User: How can a nanobody grip a surface where small, greasy side chains lie between charged ones? The target is a STAS domain-containing protein from Klenkia.

Target sequence: MHEPIEHAAGRSDEGPEAHEPHLDCPLAEDPETGRPDGVPVDGVSVPGGSITTVAGTLVLSGDVGTDLCLAFRAADRRLDGVDCIDGRRVSFLGSPGLSLLAEVARVRGTGVPLWASRAALRPLRLSGLDRLFDVRPVG

Starting nanobody: QVQLQESGGGLVQAGGSLRLSCKASGIVFLIDATTWYRQAPGKERELVALIFRSGRTVTVDSVKGRFTISRDNVQNTVYLEMNNLKPEDTAVYYCNAYVEREDRRYWGQGTQVTVSS

Reply: It has to cover the nonpolar patch without burying a charge that lacks a partner. Here the target's Leu70, Ala71, Ala74 and Ala75 form a helical face, flanked by Asp67, Arg73 and Asp76, with a strand nearby. All structures and binding outcomes here come from computation, not experiment. Numbering is sequential along each chain, not by an antibody scheme.

User: Does p.Tyr98Met, in CDR3, improve recognition of the target?

Reply: Yes, predicted recognition improves greatly, and this mutant becomes the baseline. Methionine rests against the target's Leu70, Arg73 and Ala74, as tyrosine does, but the pose shifts. The binder's Leu47 reaches the target's Ala74 and Ala75, while its Arg56 loses a salt bridge to Asp67. Shedding the hydroxyl may suit this largely nonpolar spot, though the shift blurs the cause.

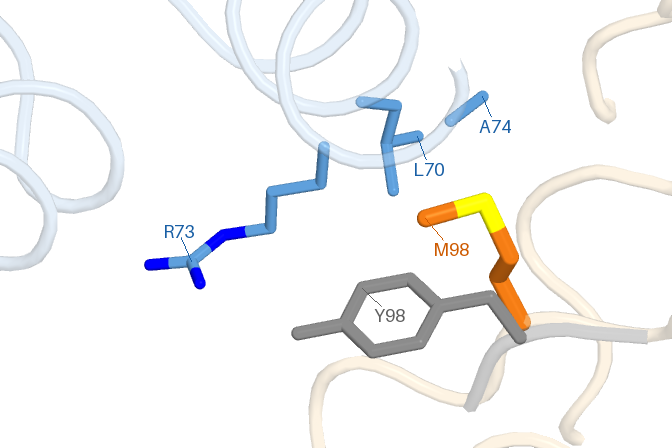
Mutation p.Tyr98Met by the target's Leu70, Arg73 and Ala74, with the old binder laid onto the new pose, the old side chain gray, the new orange and target residues blue. Only one of the repeated predictions is pictured each time, with dashes for its possible hydrogen bonds; the discussion ignores those that don't recur across predictions.

User: Is the p.Leu50Asp mutant, in CDR2, going to bind worse?

Reply: Yes, far worse by prediction, so leucine stays. Leucine lies against the target's Ala71, whereas the aspartate mutant has no reliable pose. An alanine methyl probably offers a carboxylate nothing in exchange for its lost water.

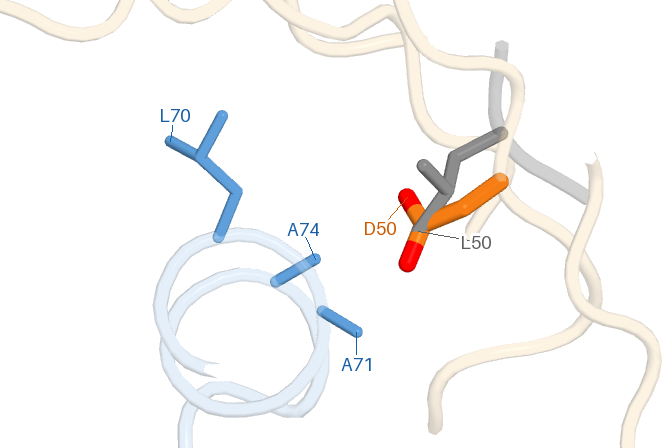
Mutation p.Leu50Asp by the target's Leu70, Ala71 and Ala74.

User: Does p.Phe52Leu, also in CDR2, outperform the baseline?

Reply: Yes, it is predicted to outperform, and it is carried forward. Phenylalanine touches the target's Val46, Asp67 and Leu70; leucine trades Val46 for Ala71. The binder's Ser54 gains a hydrogen bond to Asp67, and its Arg56 regains the salt bridge there. The smaller side chain may let the loop settle against the helix.

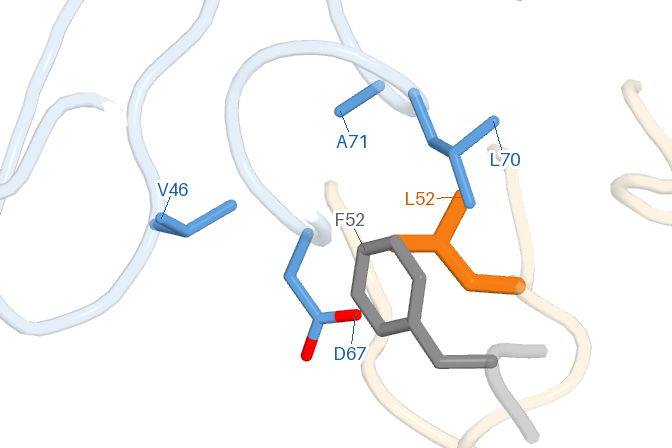
Mutation p.Phe52Leu by the target's Val46, Asp67, Leu70 and Ala71.

User: Is p.Asp32Glu, in CDR1, together with p.Leu50Val expected to enhance or reduce affinity?

Reply: It is expected to reduce it, and neither mutation is kept. Aspartate only grazes the target's Leu70, while glutamate presses against it and pairs with Arg73. However, the binder's Glu100 loses its own bridge to Arg73. Leu50 covers the target's Ala71, Ala74 and Ala75 in this baseline, but valine just brushes Ala74. Lost coverage is a plausible cause, although the two effects cannot be separated.

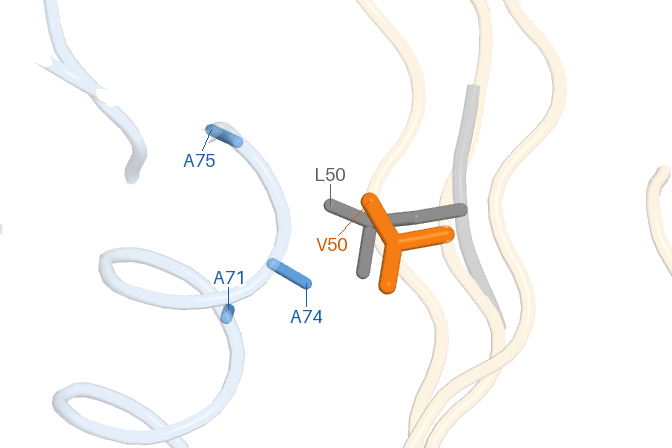
Mutation p.Leu50Val by the target's Ala71, Ala74 and Ala75.

User: Do p.Ala33Phe in CDR1 and p.Ser54Asp in CDR2 together make the association less stable?

Reply: Yes, the modelled association is much less stable, and both are dropped. In the baseline, Ala33 lightly touches the target's Ala74 and Ser54 hydrogen-bonds to its Asp67. The mutant has no dependable pose. The ring could crowd the helix, or the new carboxylate could repel Asp67, or both.

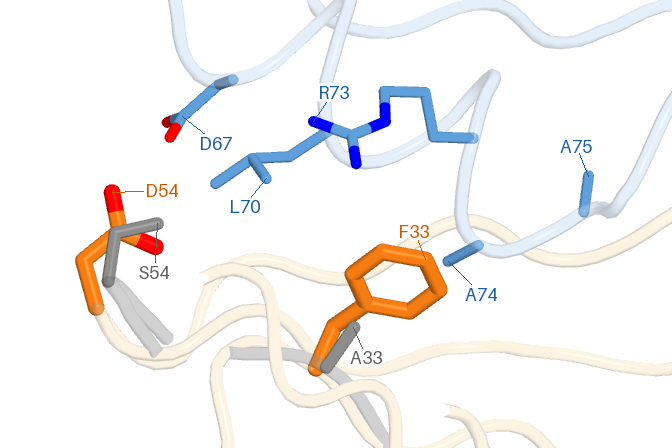
Mutations p.Ala33Phe and p.Ser54Asp laid onto the earlier pose, by the target's Asp67, Leu70, Arg73, Ala74 and Ala75.

User: True or false: with p.Met98Asp, the nanobody no longer binds as well as the baseline.

Reply: True, it is predicted to bind far less well, so methionine remains. Aspartate forms a salt bridge with the target's Arg73 but gives up methionine's contact with Ala74. The binder's Arg105 also loses its hydrogen bond to the Ala74 backbone and ends up near the like-charged Arg73. A new ion pair apparently cannot replace nonpolar packing here.

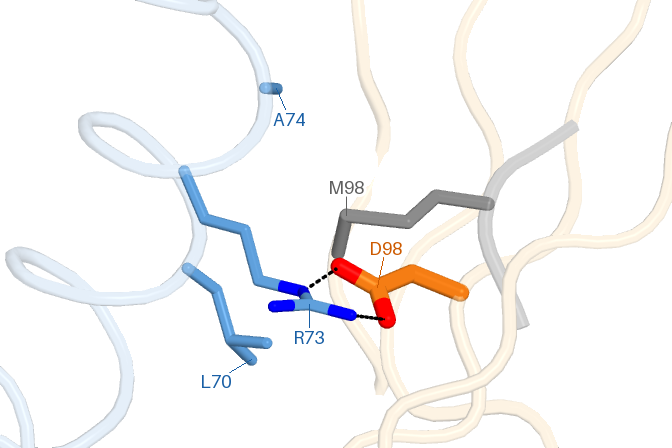
Mutation p.Met98Asp by the target's Leu70, Arg73 and Ala74.

User: Does p.Arg105His, in CDR3, improve recognition?

Reply: No, computed recognition worsens, and the baseline stands. Arginine hydrogen-bonds to the backbone of the target's Arg73 and Ala74, and lies against Asp76 in a salt bridge. Histidine merely skims Arg73 and Ala74. Shorter and mostly uncharged, it seems unable to reproduce that network, and a new bridge from the binder's Asp103 to Arg73 does not compensate.

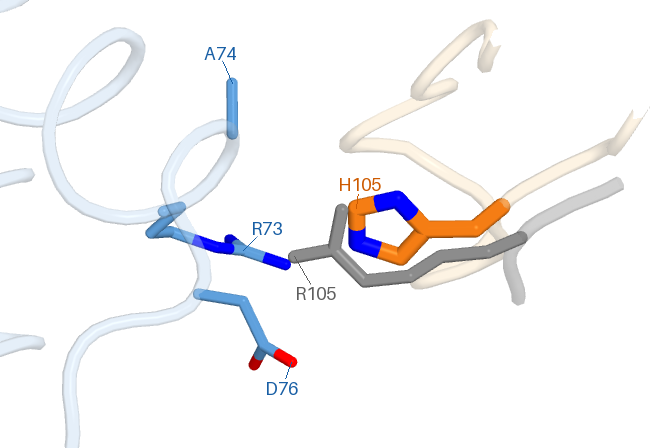
Mutation p.Arg105His by the target's Arg73, Ala74 and Asp76.

User: Is the p.Arg105Ile mutant going to bind worse?

Reply: Yes, much worse in the prediction, and it is set aside. No trustworthy pose emerges. Isoleucine's side chain can supply neither arginine's hydrogen bonds nor its charge, which may leave it a poor fit at this polar end of the target's helix.

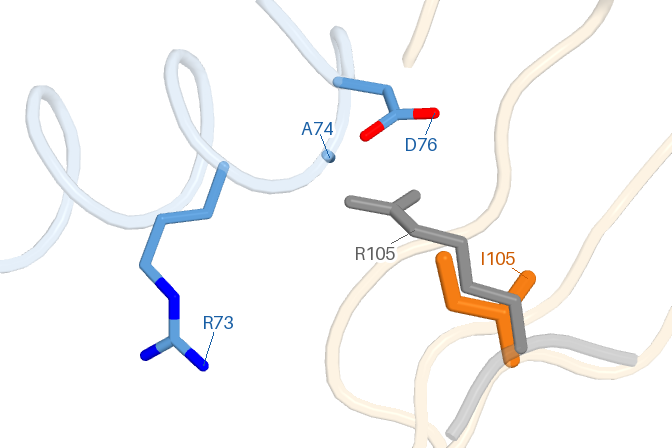
Mutation p.Arg105Ile laid onto the earlier pose, by the target's Arg73, Ala74 and Asp76.

User: Does p.Arg105Val outperform the baseline?

Reply: No, it is predicted to underperform badly, so arginine stays. Again the placement is too uncertain to read contacts from. Valine shares isoleucine's branching next to the backbone, so shape may matter alongside the missing polar bonds.

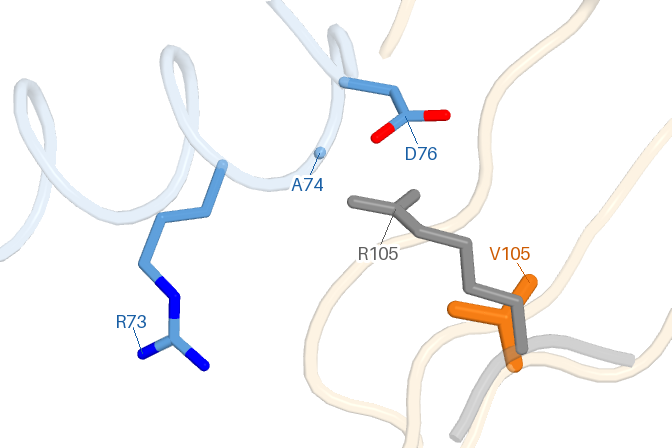
Mutation p.Arg105Val laid onto the earlier pose, by the target's Arg73, Ala74 and Asp76.

User: Is p.Leu52Tyr expected to enhance or reduce affinity?

Reply: It is expected to reduce it sharply, and leucine is retained. Leucine fits against the target's Asp67, Leu70 and Ala71, while tyrosine yields no credible pose. Phenylalanine also trails leucine, so a ring may be too bulky here, with the hydroxyl adding a burial cost.

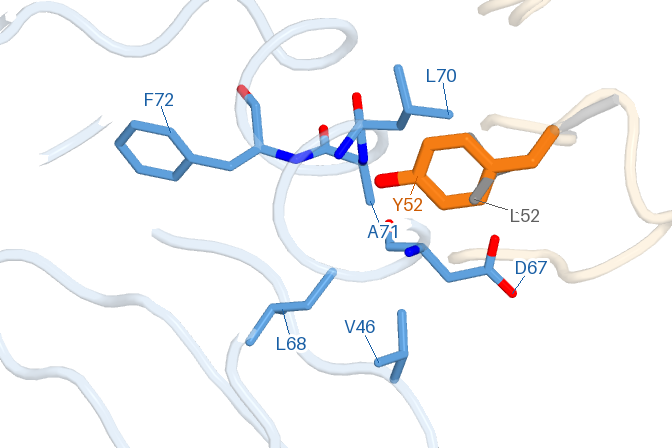
Mutation p.Leu52Tyr laid onto the earlier pose, by the target's Val46, Asp67, Leu70 and Ala71.

User: Does p.Val58Tyr, in CDR2, make the association less stable?

Reply: No, it is predicted to become more stable, giving a new baseline. Valine hardly reaches the target's Ser45, Val46 and Ala71. Tyrosine lies along Gly43, Val44 and Ser45 and hydrogen-bonds to the Gly43 backbone. Its length probably brings the strand into the interface. The binder's Asp103 also gains a bridge to the target's Arg73.

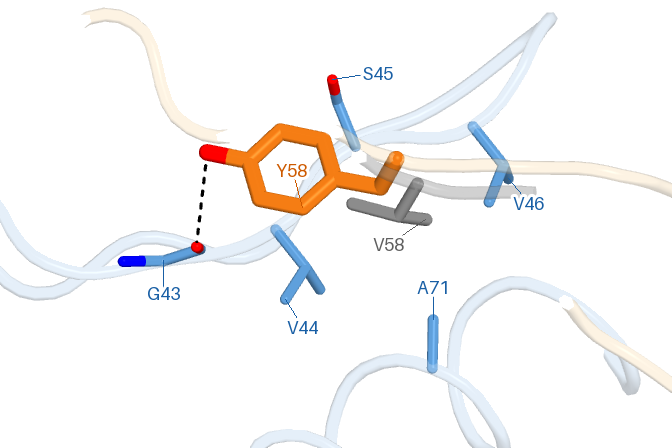
Mutation p.Val58Tyr by the target's Gly43, Val44, Ser45, Val46 and Ala71.

User: True or false: with p.Arg56Val in CDR2 and p.Met98Phe, the nanobody no longer binds as well as the baseline.

Reply: False, predicted binding is better, and both mutations join the baseline. Position 56 exchanges its salt bridge with the target's Asp67 for contact with Val46. Phenylalanine keeps methionine's partners, Leu70, Arg73 and Ala74, and the binder's Glu100 gains contact with Leu70. Better nonpolar packing may explain the gain, but neither mutation can be credited alone.

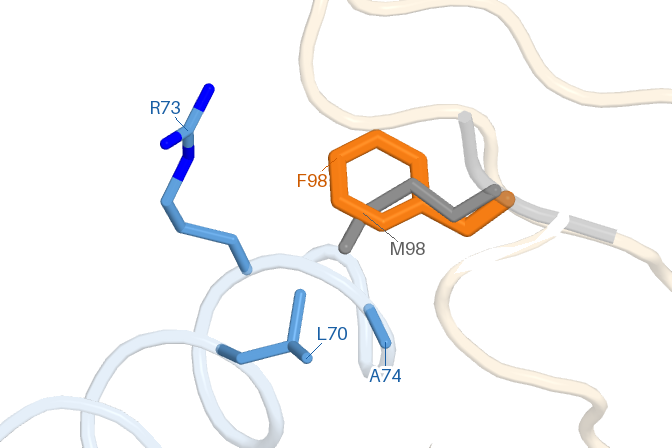
Mutation p.Met98Phe by the target's Leu70, Arg73 and Ala74.

User: Does p.Arg105Ala improve recognition?

Reply: No, predicted recognition is about the same, and the baseline keeps arginine. The pose is different, however: the bonds to the target's Arg73, Ala74 and Asp76 disappear, and alanine touches its Leu126. Arginine thus seems useful in the baseline pose without being indispensable. The contacts do not explain why alanine is tolerated, and the earlier substitutions belong to a different baseline.

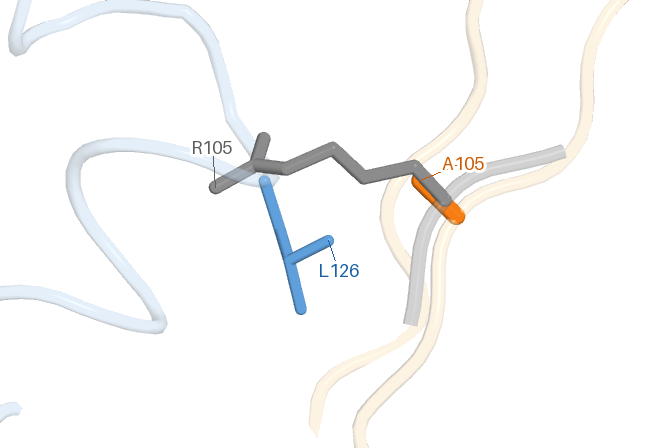
Mutation p.Arg105Ala by the target's Leu126, with the old binder laid onto the new pose.

User: Is the p.Leu50Tyr mutant going to bind worse?

Reply: Yes, it is predicted to bind worse and is not kept. Tyrosine preserves leucine's contact with the target's Ala71, adds Val44 and hydrogen-bonds to the Ser45 backbone. Yet the binder's Tyr58 loses Val44, and its Arg105 loses the bond to Ala74. The larger ring seems to gain contacts at the expense of other residues.

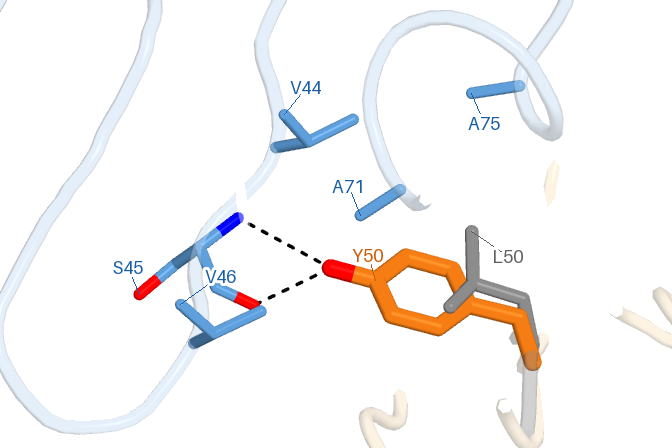
Mutation p.Leu50Tyr by the target's Val44, Ser45, Val46, Ala71 and Ala75.

User: Does p.Asp103Leu, in CDR3, outperform the baseline?

Reply: No, they are predicted to perform alike, so aspartate stays. It only grazes the target's Arg73 in this baseline, and leucine finds no lasting partner. The binder's Leu50 gains contact with Ala75 while its Glu100 loses packing against Arg73. Position 103 looks peripheral.

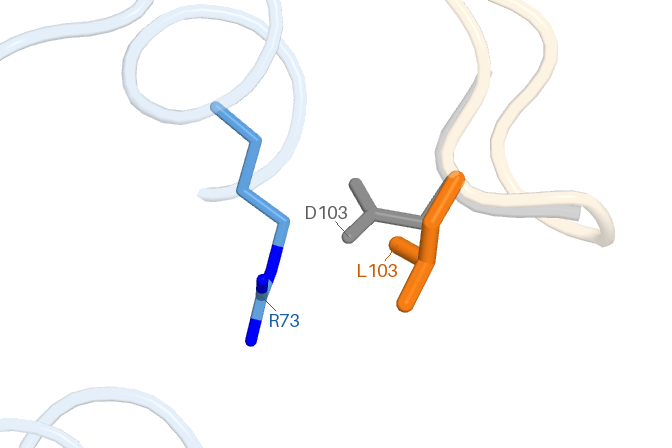
Mutation p.Asp103Leu by the target's Arg73, with the old binder laid onto the new pose.

User: Which design is best overall?

Reply: The one carrying p.Phe52Leu, p.Arg56Val, p.Val58Tyr and p.Tyr98Phe relative to the start. It is predicted to bind far better than the starting nanobody, with a confidently modelled interface.

Final nanobody: QVQLQESGGGLVQAGGSLRLSCKASGIVFLIDATTWYRQAPGKERELVALILRSGVTYTVDSVKGRFTISRDNVQNTVYLEMNNLKPEDTAVYYCNAFVEREDRRYWGQGTQVTVSS

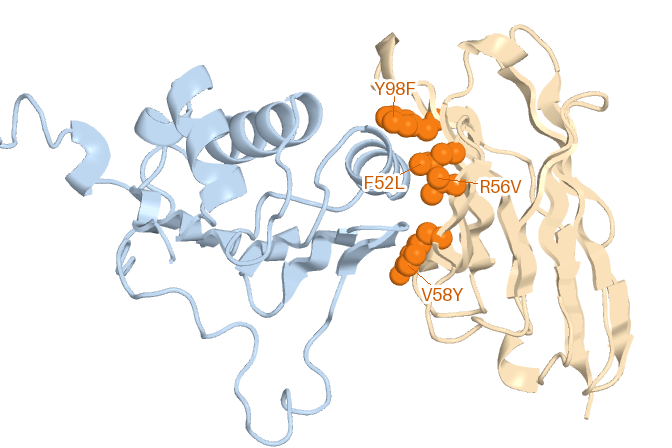
The whole final complex, with the target pale blue, the binder pale orange and side chains that differ from the start as orange spheres.

User: So what does this target want from a binder?

Reply: The predictions favor a nonpolar core over the target's Leu70, Ala71 and Ala74, with leucines at binder positions 50 and 52 and phenylalanine or methionine at 98. They favor Tyr58 along the target's strand, with Val56 compatible beside its Val46. Polar partners belong at the rim, where the binder's Ser54 meets Asp67, Glu100 meets Arg73, and Arg105 meets Asp76 and the nearby backbone.

They disfavor aspartate at 50 or 98, tyrosine at 50, aromatic rings at 52, and histidine, isoleucine or valine at 105. An added salt bridge or hydrogen bond is no guarantee of better predicted binding when it costs existing contacts.